Scientist: An arginine sits on one of this target's strands, sharing the site with tyrosines and isoleucines. What is the protein, and what does the binder make of that residue? Here are the sequences, each numbered sequentially rather than by an antibody scheme.

The target, from peptidase inhibitor family I36 of Pseudonocardiaceae and possibly a single domain: MSLRTKVSAAVVGAATIGGMLVAAPGAFADECWKQPNETRICTAYPGSGGELRLYTYPPASAGADYKMQGTDSLGRPVHLDRAKAGGWDGPLGGGNGSTAILSRQGTAWRACVNVGNNQYHCTVWA

The starting nanobody: QVQLVESGGGLVQPGRSLRLSCAASGYTLRFADMAWYRQAPGKQRELVASIVGELSINYADSVKGRFTISRDNGKNTVYLQMNSLKPEDTAVYYCNVGLGRYWGQGTQVTVSS

Predicted structure:
Amino acid sequence: MSLRTKVSAAVVGAATIGGMLVAAPGAFADECWKQPNETRICTAYPGSGGELRLYTYPPASAGADYKMQGTDSLGRPVHLDRAKAGGWDGPLGGGNGSTAILSRQGTAWRACVNVGNNQYHCTVWA
Amino acid sequence: QVQLVESGGGLVQPGRSLRLSCAASGYTLRFADMAWYRQAPGKQRELVASIVGELSINYADSVKGRFTISRDNGKNTVYLQMNSLKPEDTAVYYCNVGLGRYWGQGTQVTVSS
């Protein structure tokens, strides 16, 4: 059984610039923003460096589901967790640097990266 | 140290094509978000094209159908194929990686008769 440390994002005072949520200076905080094509991106900044991102892709067509993917800019092992009543399902879709792309299924997700020694850093749930 | 080097700009006649390249070092583009921006004299820098995650590709309305952004992970390089160039495409084109975090020096594109 792997030991994982869940790290909740500290939501610091945020500013919106050009439709992007921007973390305040001097804080290690996740930020979420939308792209013009409606893709939502939440970014976390692990203390070990790099950028961890959770993407929510808009439906490819009417009636299709949203899609979820996580990436780590340093190519580290990354996975997804899917929220459910009383906990979450995960690790899901793991890979080095990027996860599989999975259907959102109407719930919140996060991306998590192994920053070494089975310690994990995660994005906010979104 | 992350460095981004744009190339492929130049002077061309309207209706012609150019391919811009942005080679990255110190940062692996395979897992990165990347974009091309441009800035014409006296104007704000504007998004031209982006690849965000694996599935999200976006274009400014003014370039849709004419420009194509792409990535070659083996060469750690992002491209902008610019077809049917117009005088209003004249600008300095900037490569951006990491959603605004890293920027290249820019390459000049001039479209004039």

Colleague: That is target R53, which forms a salt bridge with D33 in the binder's CDR1. D33 also hydrogen-bonds to target Y55, while binder F31 lies against the loop residues G75, N96, G97 and S98. From CDR2, V52 rests on target Q35, I41 and Y55, and from CDR3, L99 rests on target I41 and R53. All the structures and outcomes here are computed by a model that predicts and rates the interface, and none is measured.

Scientist: Each variant builds on the best design so far, the parent. What does Y102M do in the binder's CDR3?

Colleague: It ranks far worse. Y102 only grazes target E51, yet with methionine the model cannot place the binder confidently. So faint a contact doesn't explain the loss, though the ring may help support CDR3.

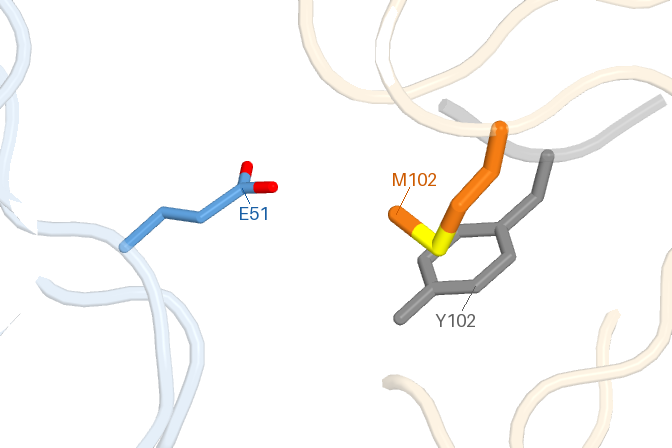
Y102M near target E51, with the old side chain in gray, the new one in orange and target residues in blue. In every panel, a dashed line is a polar contact in that particular model; the discussion ignores those that don't recur across predictions.

Scientist: And next door, R101S?

Colleague: That variant is predicted to bind worse. Binder R101 lies against target E51 and forms a salt bridge with it. Serine is short and uncharged, so it presumably cannot replace that pairing, and its pose is uncertain.

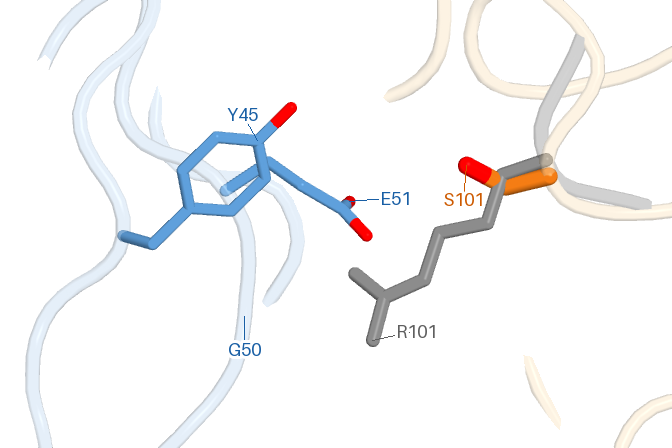
R101S laid onto the parent's pose, with target Y45, G50 and E51.

Scientist: What about G53L, in CDR2?

Colleague: It is predicted to be strongly deleterious. Binder G53 just brushes target Y55 and Y57, and leucine yields no reliable pose. There may be no room for a side chain, or the loop may need a backbone shape that glycine adopts most easily.

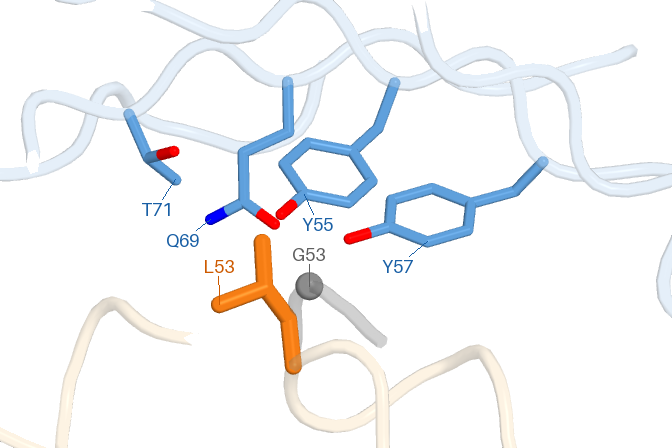
G53L with target Y55, Y57, Q69 and T71.

Scientist: How does L55F fare in the same loop?

Colleague: It is far inferior by the score. Binder L55 nestles against target Y57 and I101, a hydrophobic patch. Phenylalanine is hydrophobic too, but leaves the binder without a dependable placement. I suspect a flat, rigid ring is the wrong shape.

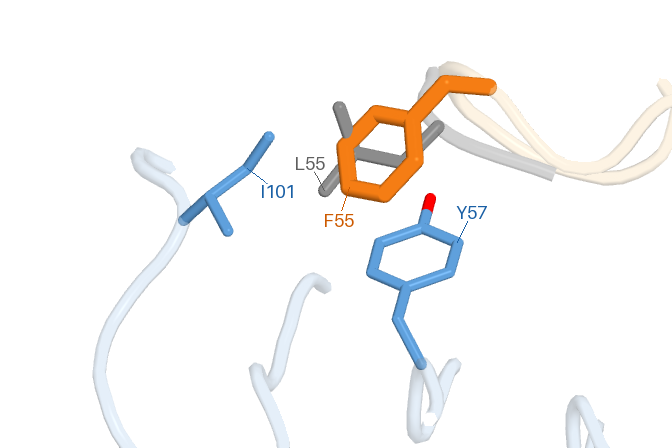
L55F with target Y57 and I101.

Scientist: And tryptophan there, L55W?

Colleague: It ranks far worse as well. The leucine's fit against target Y57 and I101 gives way to an unsettled prediction. Extra hydrophobic surface helps only if it can be accommodated, and this patch seems unable to take an aromatic ring.

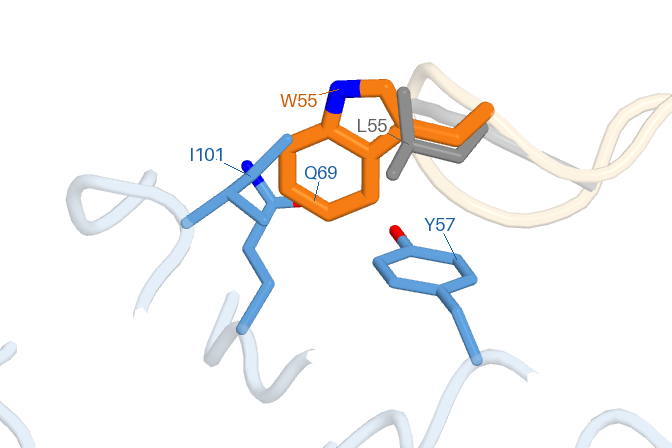
L55W laid onto the parent's pose, with target Y57, Q69 and I101.

Scientist: What happens with the binder's E54L?

Colleague: The swap is predicted to be neutral, and the parent stays. E54 makes a backbone hydrogen bond to target Y57, hydrogen-bonds to Q69 and leans on I101. Leucine keeps the backbone bond, loses the I101 contact and packs against Q69 instead of bonding to it. The acid therefore looks dispensable, perhaps because the backbone does the anchoring.

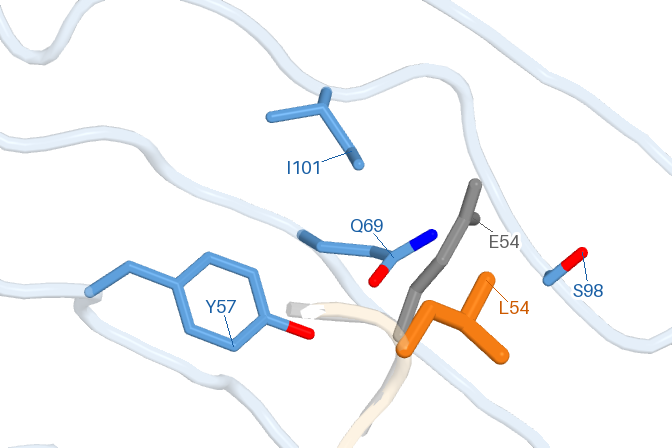
E54L with target Y57, Q69, S98 and I101.

Scientist: Back at the CDR2 glycine, what does G53P give?

Colleague: Much worse predicted binding. The light touch on target Y55 and Y57 is replaced by no trustworthy pose. Proline adds bulk and restricts the backbone, and either could disturb this loop.

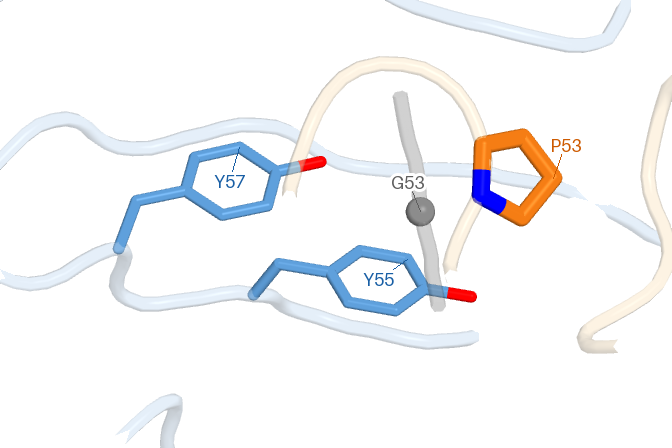
G53P laid onto the parent's pose, with target Y55 and Y57.

Scientist: How about L55M?

Colleague: It ranks worse, though by less than the aromatic swaps. The model is unsure where this variant sits. Methionine is flexible and close to leucine in size, but unbranched, so it may fill the space by target Y57 and I101 less snugly.

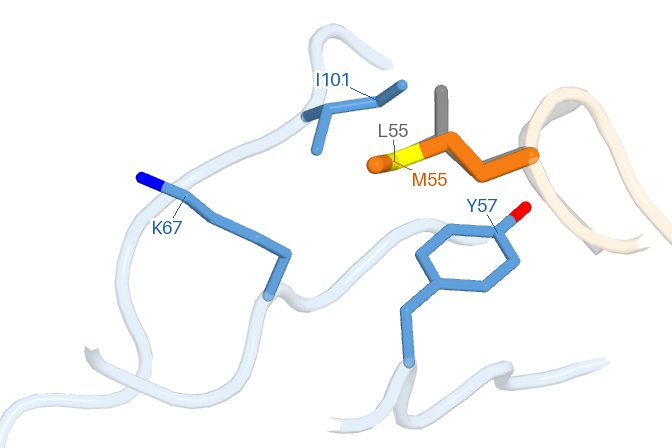
L55M with target Y57, K67 and I101.

Scientist: Over in CDR1, what is the effect of Y27I?

Colleague: By the score, it is far inferior. Binder Y27 hydrogen-bonds to target E51, the same acid that pairs with binder R101. Isoleucine has neither the hydroxyl nor the ring's reach, and no convincing pose emerges. Losing that bond is a plausible cause, though the ring could also shape CDR1.

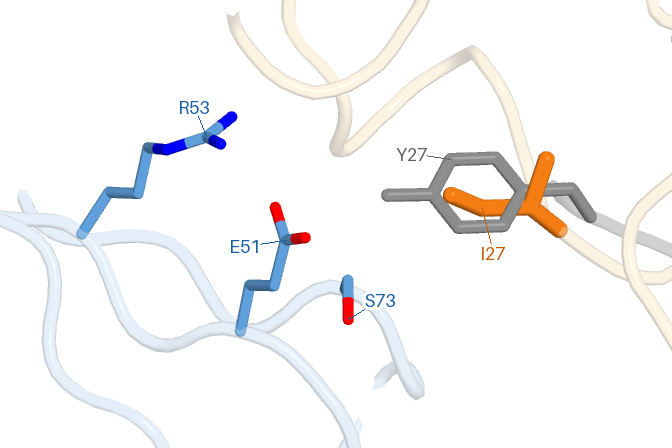
Y27I with target E51, R53 and S73.

Scientist: What about R101K, which keeps the positive charge?

Colleague: It is predicted to be deleterious. Lysine could in principle pair with target E51, but the prediction settles on no clear arrangement. Charge alone seems insufficient. Arginine's longer side chain and broad guanidinium group probably suit both the packing and the salt bridge.

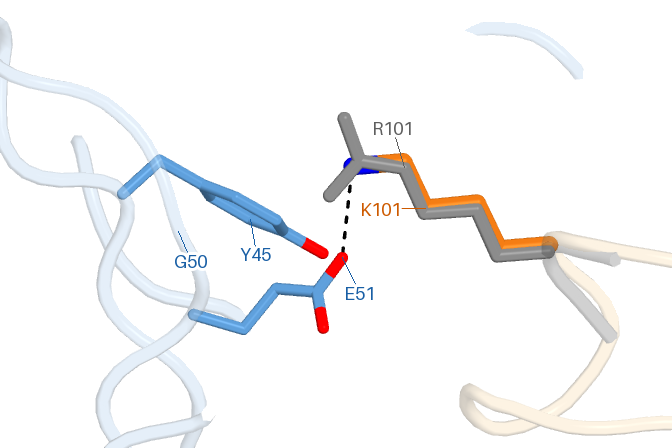
R101K with target Y45, G50 and E51.

Scientist: And G53H in the binder?

Colleague: That ranks far below the parent. Histidine brings a polar ring to where glycine skims target Y55 and Y57, and the placement becomes unreliable. As with leucine and proline, crowding or backbone strain is the likely trouble.

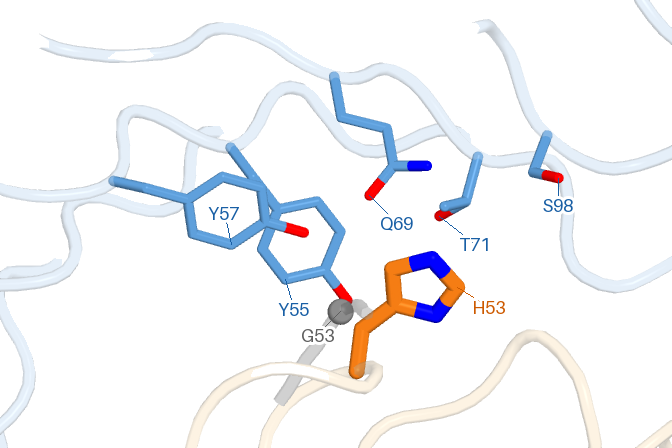
G53H with target Y55, Y57, Q69, T71 and S98.

Scientist: Further along CDR2, what does N58Y do?

Colleague: It is predicted to bind better, and it becomes the parent. Binder N58 makes only glancing contact with target P36 and N37, whereas tyrosine packs against P36. Aromatic rings stack well on proline, so the gain probably comes from covering a surface that asparagine leaves largely unused.

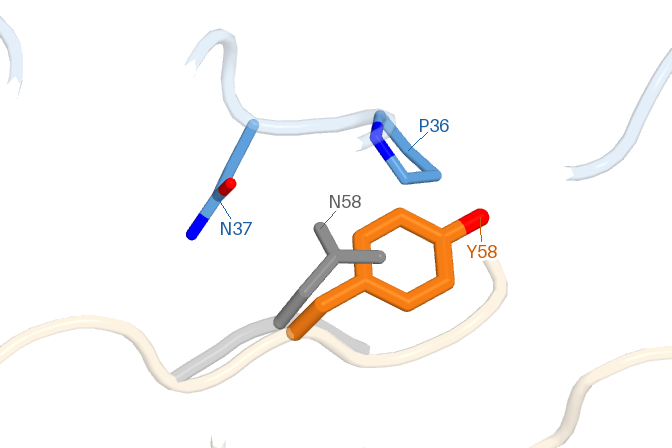
N58Y with target P36 and N37.

Scientist: With Y58 in place, how does S56W do?

Colleague: It ranks far worse. Binder S56 hydrogen-bonds to target N37 and T39, and with tryptophan the pose is in doubt. A small hydroxyl suits close polar neighbours, while a bulky indole probably breaks those bonds and pushes the loop away.

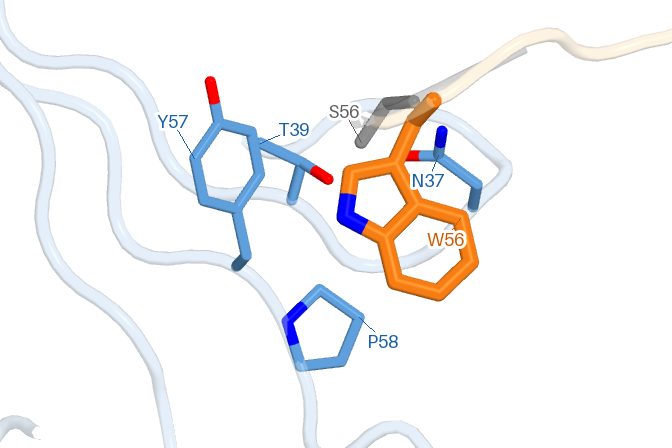
S56W with target N37, T39, Y57 and P58.

Scientist: What does an acid do at the CDR2 glycine, G53E?

Colleague: The prediction is again strongly deleterious, with no firm pose beside target Y55 and Y57. Hydrophobic, cyclic, polar and charged replacements all rank far worse, which suggests that glycine's value lies in having no side chain.

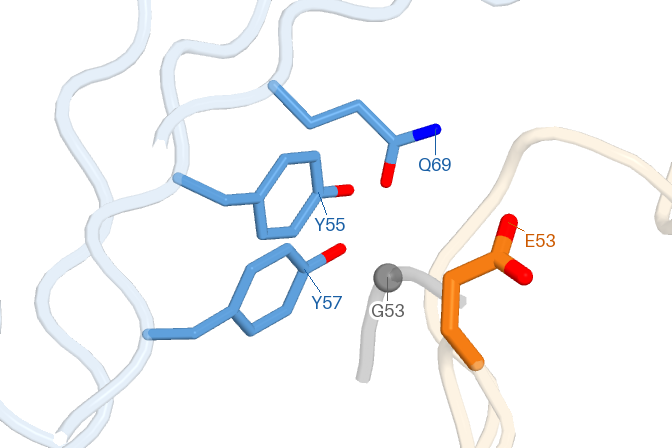
G53E laid onto the parent's pose, with target Y55, Y57 and Q69.

Scientist: In CDR3, what about R101H?

Colleague: It is predicted to bind much worse. In this parent, binder R101 lies against target Y45 as well as E51, and keeps its salt bridge. Histidine is shorter and mostly neutral, so it is unlikely to do either job, and the model finds no secure placement.

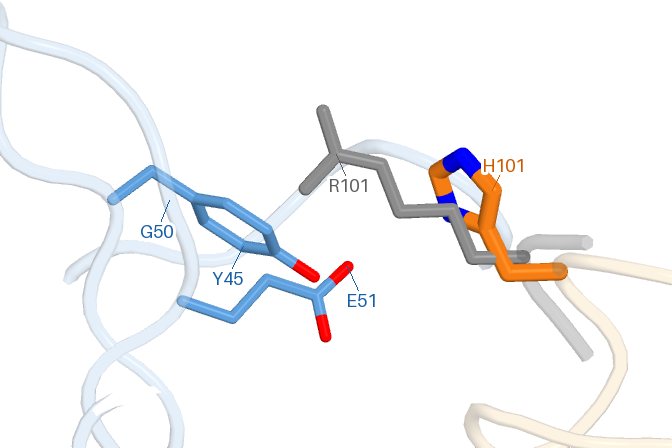
R101H with target Y45, G50 and E51.

Scientist: And R101N?

Colleague: Far inferior by the score, with an equally doubtful pose. Asparagine can hydrogen-bond, but lacks the charge for target E51 and probably the length to lie along Y45. Taken with serine, lysine and histidine, it suggests that this position needs arginine's charge and shape together.

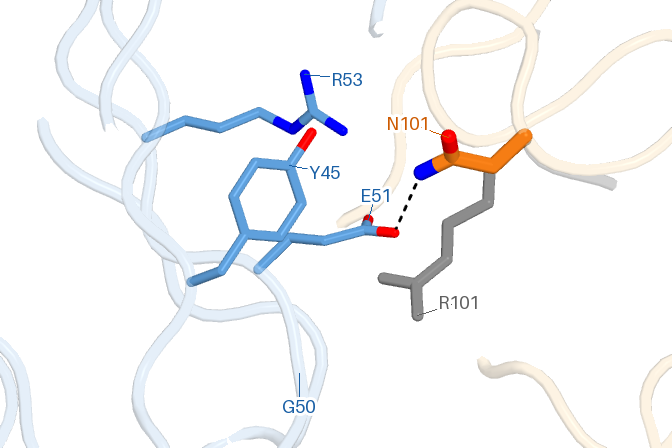
R101N with target Y45, G50, E51 and R53.

Scientist: What comes of T28N, in CDR1?

Colleague: The swap is predicted to be beneficial, and it joins N58Y in the parent. Threonine and asparagine both make only marginal contact with target S73, so the contacts don't account for the gain. An effect on the shape of CDR1 is possible, but that is a guess.

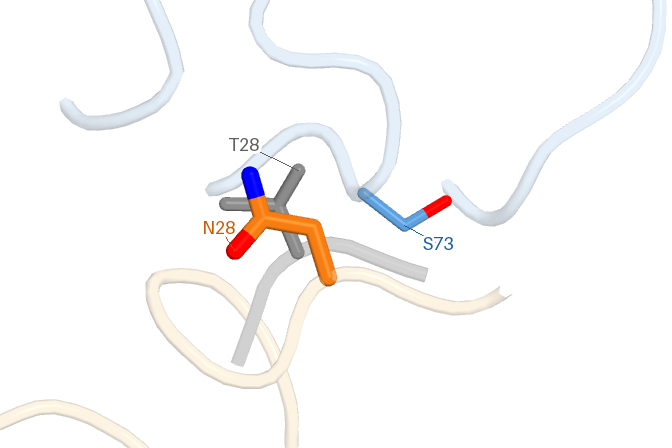
T28N with target S73.

Scientist: And L55I, in CDR2?

Colleague: It ranks better and is carried forward. Isoleucine sits against target Y57 and I101 just as leucine does, and nearby, binder I57 gains a backbone hydrogen bond to target N37. Branching next to the backbone favors an extended chain, which may help align that stretch. Given the results with phenylalanine, tryptophan and methionine, the patch appears to prefer a compact, branched aliphatic side chain.

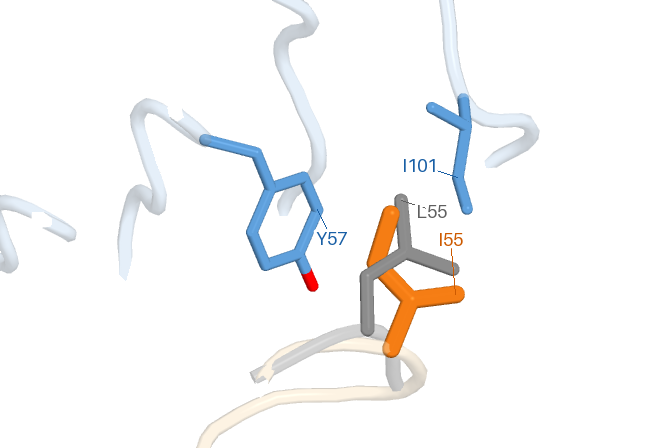
L55I with target Y57 and I101.

Scientist: Which design is best overall, then?

Colleague: The one carrying T28N/L55I/N58Y. It ranks far better than the start, and its interface is predicted with confidence, although whether it really binds is unknown.

Its sequence is: QVQLVESGGGLVQPGRSLRLSCAASGYNLRFADMAWYRQAPGKQRELVASIVGEISIYYADSVKGRFTISRDNGKNTVYLQMNSLKPEDTAVYYCNVGLGRYWGQGTQVTVSS

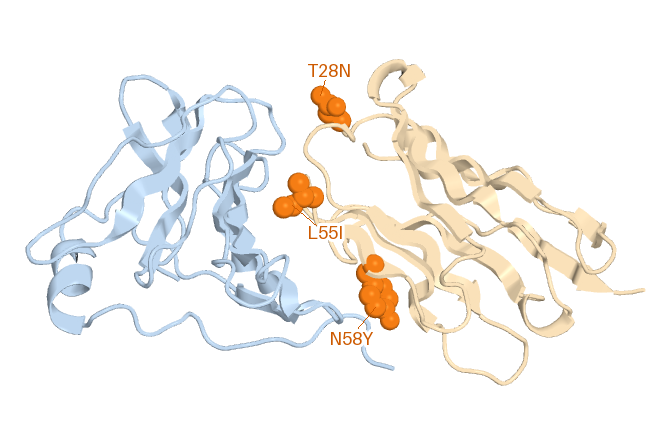
The final complex, with the target in pale blue, the binder in pale orange and the side chains that differ from the start as orange spheres.

Scientist: So what does this target want from a binder?

Colleague: The predictions favor meeting target E51 with an arginine at binder 101 and a tyrosine at 27. In CDR2 they favor glycine at 53, a branched aliphatic at 55, preferably isoleucine, for target Y57 and I101, a small hydrogen-bonding serine at 56 for target N37 and T39, and tyrosine at 58 over target P36. Binder 54 accepts either glutamate or leucine, both keeping the backbone bond to target Y57. Asparagine at 28 and tyrosine at 102 are preferred for reasons the contacts leave open.

Other modelled contacts are untested by any swap. Binder D33 pairs with target R53 and Y55, F31 covers target G75, G97 and S98, and V52 and L99 flank target I41. In the final model, L99 also makes a backbone hydrogen bond to target R4, and the binder's framework Y37 and L47 rest on target L3 and P36, respectively.

The predictions argue against adding a side chain at binder 53, against aromatics or methionine at 55, against a bulky ring at 56, and against giving up the tyrosines at 27 and 102 or the arginine at 101, even for lysine.